The target is L-rhamnose mutarotase, a bacterial enzyme that interconverts the α and β forms of L-rhamnose.

Target sequence: MLRKAFVMSVFPDSHDEYQRRHNPIWPELAEVLKNHGAHHYSIFLDKQRNLLFGYVEVESEARWEAIAQTDVCQRWWKHMGDVMPSNPDNSPISDALDPVFYLD

The site consists mostly of loops, bordered by strand and helix, and the binder is a nanobody.

Starting design: ELQLVESGGGLVQAGGSLTVSCAASGDISSIYKMGWSRQAPGKERELVAEITRRGRTNYADTVKGRFTISRDNAKNTLYLQMNSLKPEDTAMYYCAAEYFRGGRFLYHWGQGTQVTVSG

Structure prediction before any mutation:
């Protein structure tokens, strides 16, 4: 599997709401993620800096990228727009992180 | 780029009401907070009211109970309803937005709209 990490931001007044919406995420979104080969998906919050650090393991880069085209993911992105900065297409503003260490 | 255009200012008698509007366009999806500040001649600019993306509001004590800030997300327009206006409310009213760009929150101001309260 491929390991992916990324950083996003959350609005300063929206830390608790961000967490609330992910516990749980929509069942349909969870199903889409699993059906597209996503595993071990974790998101960590730095409250001081308003940063969200995501980690996920994916079976396929192409299937991971295809999630963005699903109706469920697009509805989820729009739903999240009032708690985090987003691009004009509603996707979260996100930067990929480079791997620097791994211990099996 | 983010653009903010105020409108609705004018002359009104004391005790009257007025609504000012701010239309946001351009890079609006990263706006965290919008608000109104005012500056009277010879005075410093002061915060009047603000509203976050999720609808949390904050008001200056001098306008609490008389002014209402609201936001129409479908039109990307911010409103300030001003009731029970006093001569002391006379000022240039500026729309402002705090928005996310380049990894940090920045501030953008409109050009202002004049509100004059007579009598």

Residues are numbered sequentially along each chain, not by an antibody scheme. All three of the nanobody's binding loops, CDR1 to CDR3, meet the target, chiefly around the nonpolar F11, P12 and P85 and the acidic D13, E17 and D82. Every structure and outcome here is computed, not measured. Each design is compared with the incumbent, the best so far, and its swaps carry forward only if it ranks higher.

## Y32W and F100S

Swapping Y32W in CDR1 and F100S in CDR3 is expected to hurt. Y32 lies against target F11, P12 and D13, while F100 covers target S9, P85 and I93. The variant cannot be placed reliably. Tryptophan may crowd the first patch, or serine may leave the second bare.

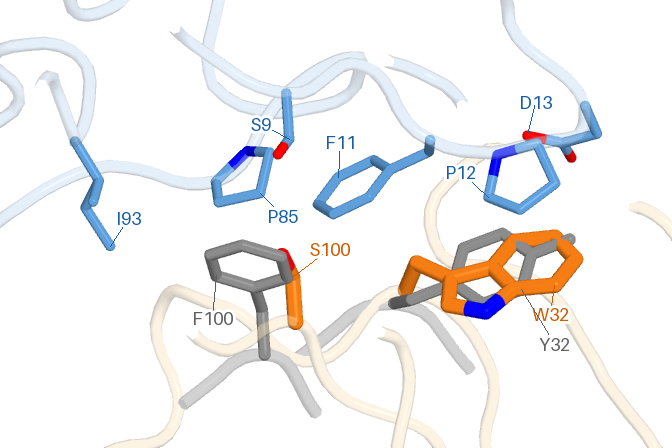
Y32W and F100S near target F11, P12, P85 and I93, with old side chains gray, new ones orange and target residues blue. Each close-up shows one of several predicted models, with close polar atoms joined by dashes; some don't hold up in repeat predictions, and the text doesn't count them.

## R54S and R56Y

With R54S and R56Y in CDR2, the design is predicted to bind far worse. R54 forms a salt bridge with target E17 and touches D82 and V83, while R56 rests on target D13. No dependable binding mode emerges, plausibly because two positive charges facing an acidic surface are gone.

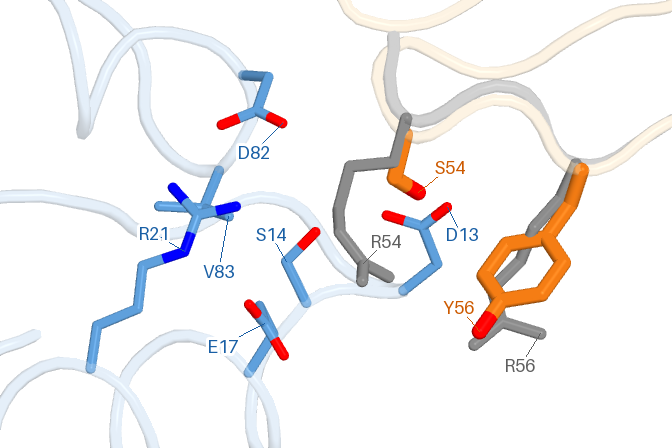
R54S and R56Y laid onto the earlier pose, with target D13, E17, R21 and D82.

## R56E and F100R

The pair R56E and F100R ranks much lower, and its position on the target is uncertain. Glutamate could repel target D13, and arginine would bring a charge to the nonpolar target residues P85 and I93. Either could account for the drop.

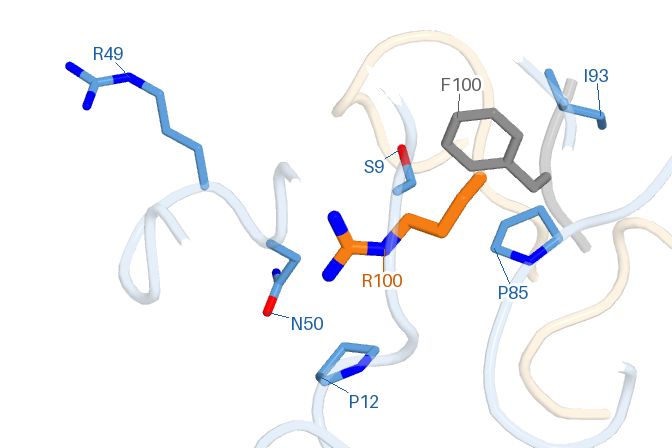
F100R with target S9, P85 and I93.

## Y32R and T52I

Combining Y32R with the CDR2 swap T52I is predicted to be highly damaging. Isoleucine lacks the hydroxyl that suits T52 to hydrogen bonding with target D13, and arginine removes the ring lying on target F11 and P12. The model settles on no clear complex, so these causes are only inferred.

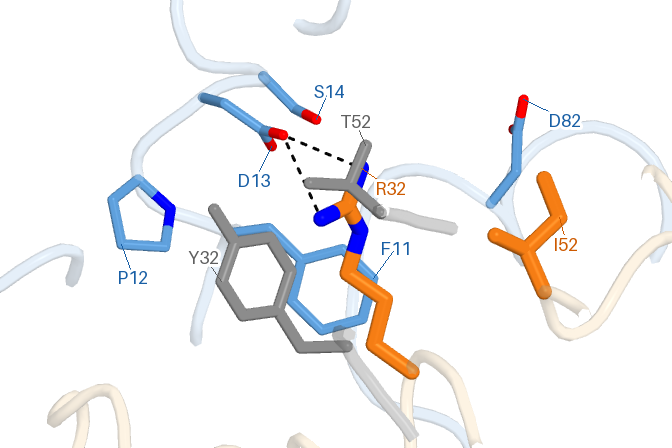
Y32R and T52I beside target F11, P12 and D13.

## F100Y and G103L

The CDR3 swaps F100Y and G103L are predicted to be advantageous, and this design becomes the incumbent. Y100 keeps target S9 and P85 and trades I93 for F11. Where G103 has no stable contact, leucine reaches target V7, M8 and D95. Elsewhere, S29 gains a hydrogen bond to the backbone of target N87, and F105 leaves target F11. The added leucine packing is a plausible source of the gain, but the two swaps are not separated here.

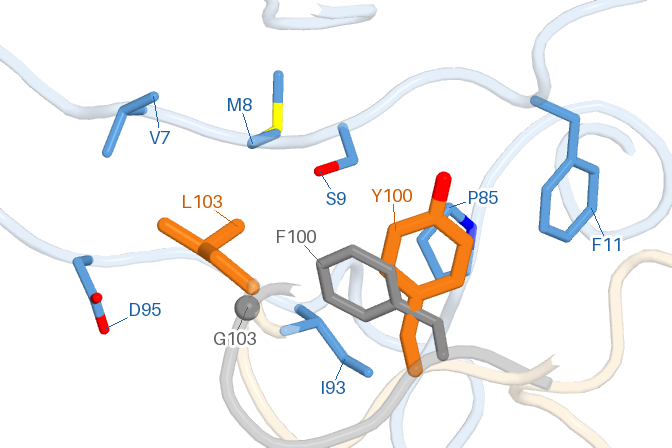
F100Y and G103L with target V7, M8, S9, F11, P85 and D95.

## Y100M

On its own, Y100M ranks lower. Methionine retains target F11 and P85 but loses S9. L103 exchanges target V7 and M8 for L51, and S29 loses its bond to target N87, although R54 gains a salt bridge with target E17. A rigid ring may seat CDR3 better than a flexible chain does.

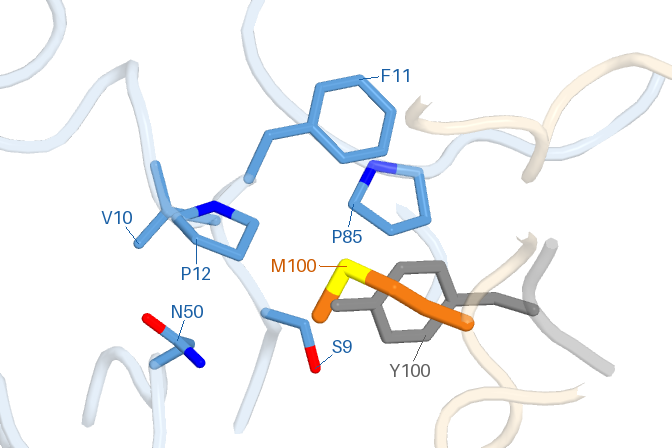
Y100M against target S9, F11 and P85.

## S29G and S30D

In CDR1, S29G with S30D is expected to hurt. S29 hydrogen bonds to the backbone of target S86 and N87, whereas glycine holds no lasting contact. Binder position 30 only grazes the target as either serine or aspartate. The lost bonds are the most visible explanation, though the added charge may contribute.

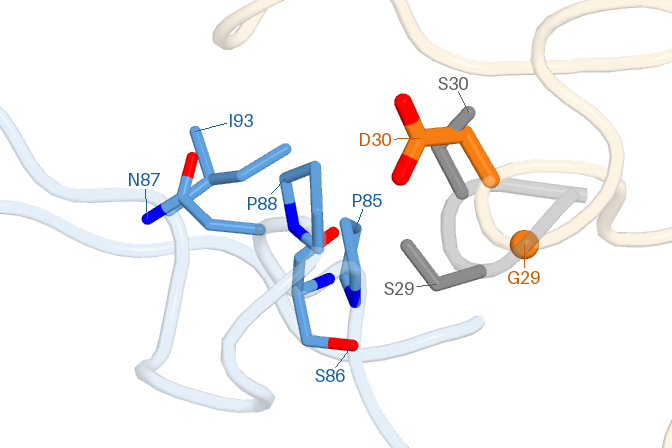
S29G and S30D beside target P85, S86, N87 and I93.

## I31Q and Y100I

The design carrying I31Q and Y100I is predicted to bind much worse. I31, in CDR1, only brushes target F11, while Y100 sits against target S9, F11 and P85. The variant has no trustworthy placement. Branched isoleucine may be a poor substitute for a flat ring, but a cost from glutamine cannot be excluded.

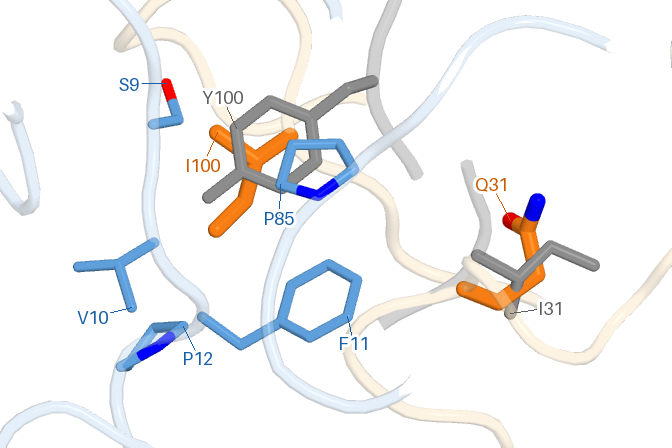
I31Q and Y100I laid onto the earlier pose, with target S9, F11 and P85.

## S29N

The single swap S29N is expected to help and joins the incumbent. Like serine, asparagine hydrogen bonds to the backbone of target S86 and N87, but the S86 bond now runs from main chain to main chain. This suggests that asparagine lets CDR1 align more favorably with the target loop.

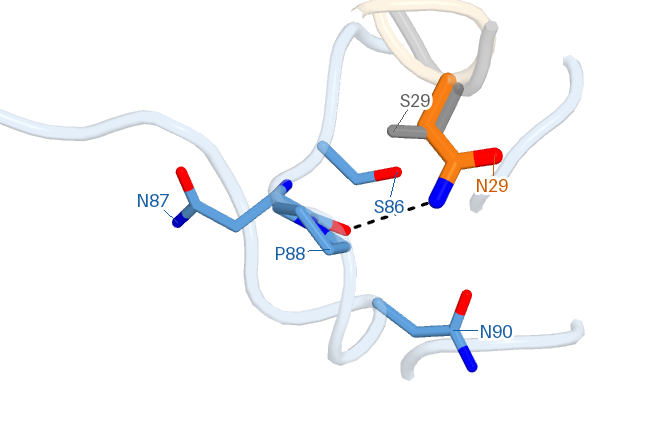
S29N with target S86, N87, P88 and N90.

## Y32P and Y100R

Together, Y32P and Y100R are predicted to be severely damaging. They remove the rings that cover target F11, P12 and P85, and no convincing complex results. Proline may also distort CDR1, while arginine again places a charge at a largely nonpolar patch.

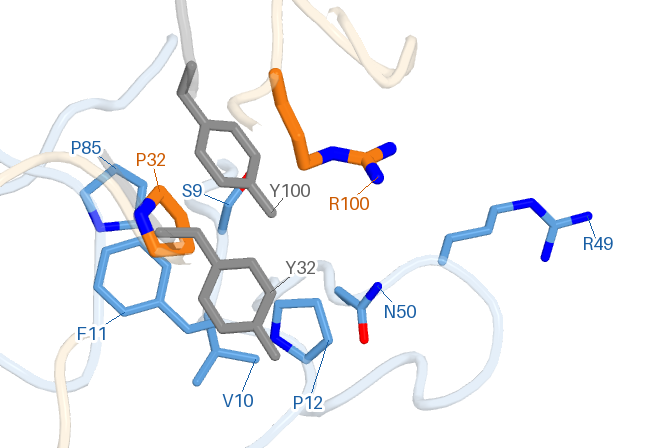
Y32P and Y100R laid onto the earlier pose, with target S9, F11, P12 and P85.

## R101S and G102N

With R101S and G102N in CDR3, the design is predicted to bind better, and both swaps are kept. Neither new residue contacts the target steadily, and of the old pair only G102 skims it, at I93. Their neighbors change instead. Y100 trades target F11 for I93, L103 trades target M8 and D95 for L51, and F105 regains target F11. An altered loop shape may be responsible, but the contacts do not establish why it is favored.

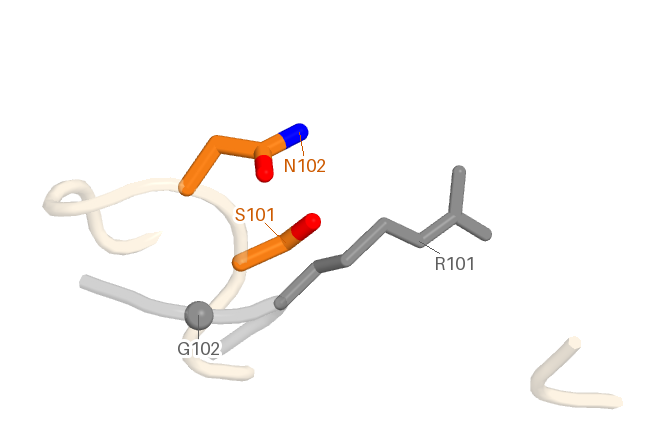
R101S and G102N, with the old binder laid onto the new pose and no target residue near enough to draw.

## S30D and Y100F

Pairing S30D with Y100F ranks far lower. S30 lies at the fringe of target P85 and I93, which Y100 also contacts, and the variant's placement is unresolved. Phenylalanine supports a modelled complex in the starting design, so the missing hydroxyl may not be the whole cause. Aspartate beside a nonpolar patch is also suspect.

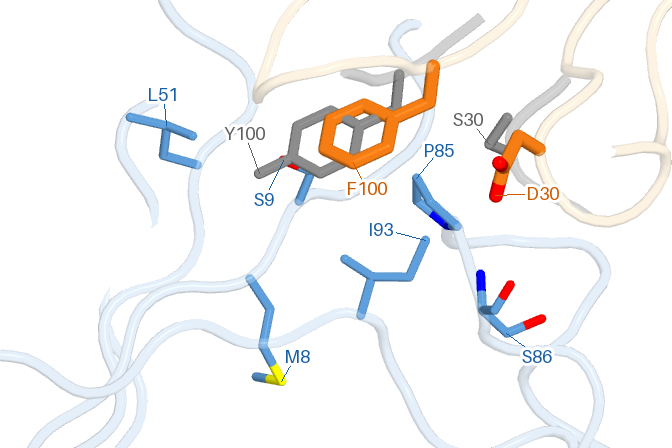
S30D and Y100F with target S9, P85, S86 and I93.

## I31L and R56N

The swaps I31L and R56N are expected to hurt. Binder position 31 stays in marginal contact with target F11. N56 hydrogen bonds to target D13, which R56 now scarcely reaches, and T52 adds packing on the same residue. These gains do not explain the result, though the lost positive charge might.

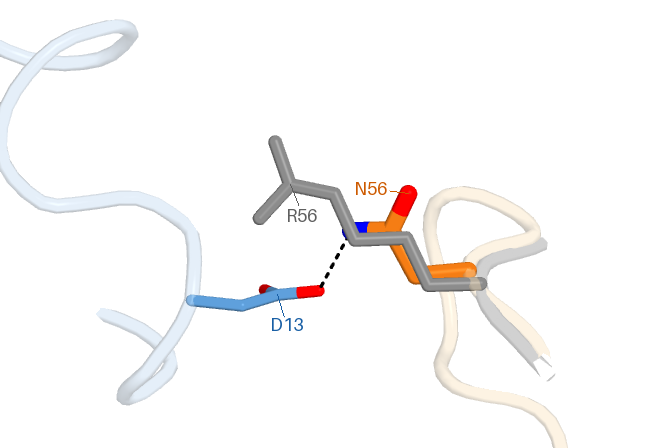
R56N beside target D13.

## L103K

L103K alone is predicted to be damaging. Leucine nestles against target V7 and L51, whereas lysine keeps V7, gives up L51 and forms a salt bridge with target D95. The ion pair apparently fails to repay the lost nonpolar packing, perhaps because both charges must shed water to meet.

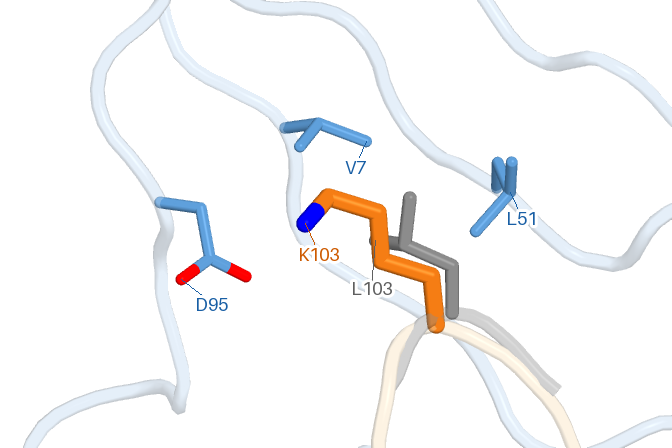
L103K among target V7, L51 and D95.

## Y100T and F105L

A design with Y100T and F105L is predicted to bind far worse. Of target S9, P85 and I93, threonine reaches only P85, and leucine holds target P12 but loses F11. Both smaller side chains seem unable to span the surface that the CDR3 rings cover.

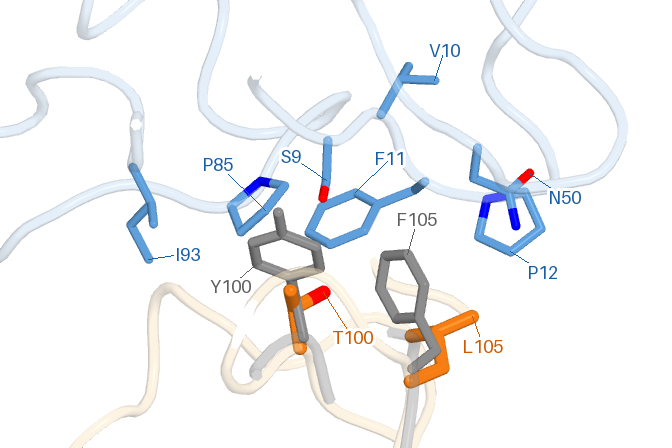
Y100T and F105L with target S9, F11, P12, P85 and I93.

## Y32N and F105Y

Y32N combined with F105Y ranks lower. Y105 keeps target F11 and P12, adds packing with S9 and N50, and hydrogen bonds to S9 and the V10 backbone. N32 retains target F11 and P12 but loses D13, against which binder T52 now packs. Losing the ring at 32 may outweigh the new bonds, although neither swap is tested alone.

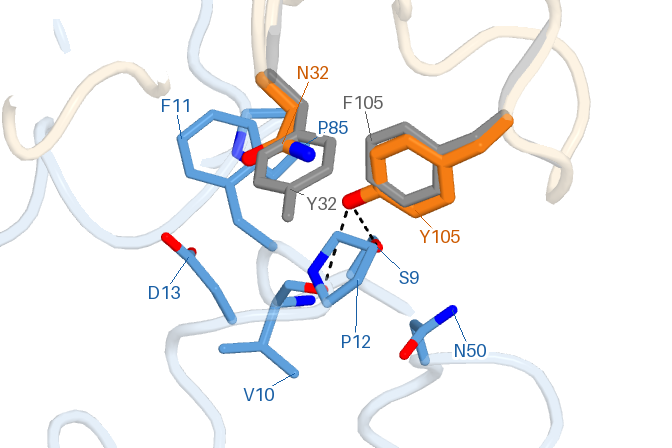
Y32N and F105Y with target S9, V10, F11, P12, D13 and N50.

## S30N and Y32F

The CDR1 swaps S30N and Y32F are expected to hurt greatly. F32 touches the same target residues as tyrosine. N30 engages more closely than serine, meeting target P85 and bonding to the S86 backbone, but binder N29 loses its bonds to target S86 and N87. N30 may displace its neighbor from a more useful interaction.

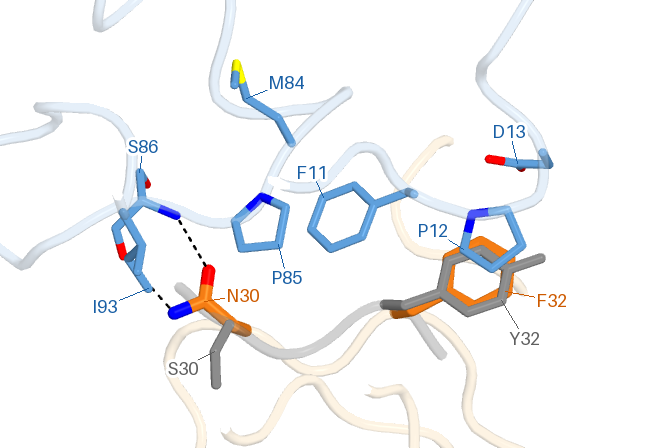
S30N and Y32F near target F11, P12, D13, P85 and S86.

## R54W and R56Q

With R54W and R56Q, the design ranks much lower. R54 contacts target E17 and D82, whereas tryptophan lies on target F11, G81 and D82. Q56 grazes target D82 instead of D13. The nanobody shifts, gaining CDR3 contacts with target S9 and V10, while N29 loses its backbone bonds and Y32 leaves target P12. Added bulk or lost charge in CDR2 may pull CDR1 out of register.

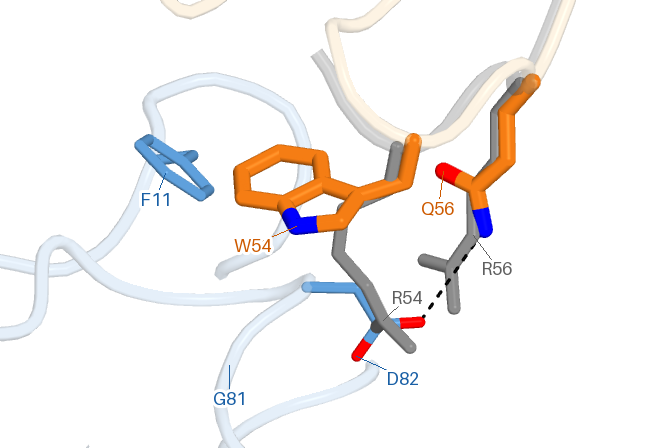
R54W and R56Q with target F11, G81 and D82, the old binder laid onto the new pose.

## Y32F and R54K

Y32F with R54K is predicted to be strongly damaging. F32 loses target D13, and K54 keeps target D82 but not E17. The hydrogen bonds of binder N29 and T52 disappear, although Y100 gains one to target S9. Since ring and charge are both conserved, the tyrosine hydroxyl, the guanidinium group or both appear to matter.

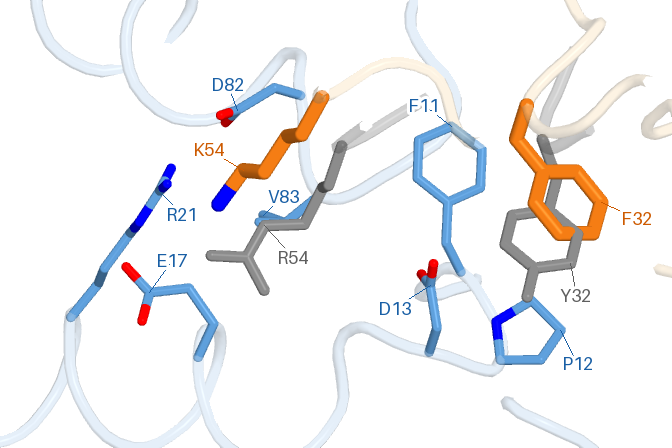
Y32F and R54K with target F11, P12, D13, E17 and D82.

## The resulting interface

The best design overall carries S29N, F100Y, R101S, G102N and G103L. It is predicted to bind far better than the start, and its interface is modelled with confidence.

Final design: ELQLVESGGGLVQAGGSLTVSCAASGDINSIYKMGWSRQAPGKERELVAEITRRGRTNYADTVKGRFTISRDNAKNTLYLQMNSLKPEDTAMYYCAAEYYSNLRFLYHWGQGTQVTVSG

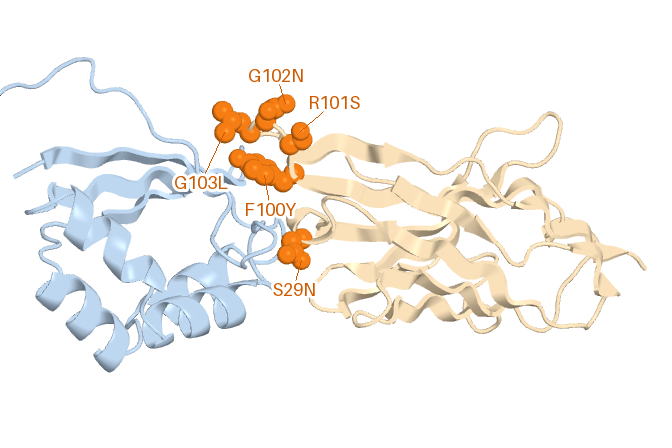
The final complex, with the target pale blue, the binder pale orange and side chains that differ from the start as orange spheres.

The predictions favor an aromatic center, with Y32 on target F11, P12 and D13, Y100 on target S9, P85 and I93, and F105 on target F11 and P12. Beside it, nonpolar leucine at binder position 103 covers target V7 and L51 and is preferred to a salt-bridging lysine. Polar residues complete the interface: N29 bonds to the backbone of target S86 and N87, T52 bonds to target D13, and R53 and R54 meet target D82, with R54 also reaching E17. Binder S101 and N102 are favored as a pair, apparently indirectly.

The predictions disfavor designs that replace the central rings with small, flexible or charged side chains, remove CDR2 arginines, put aspartate at binder position 30 or lose the backbone bonds at position 29. Most of that evidence comes from paired swaps, so individual costs remain uncertain. Extra polar contacts are not favored when they come at the expense of the existing packing and backbone bonds.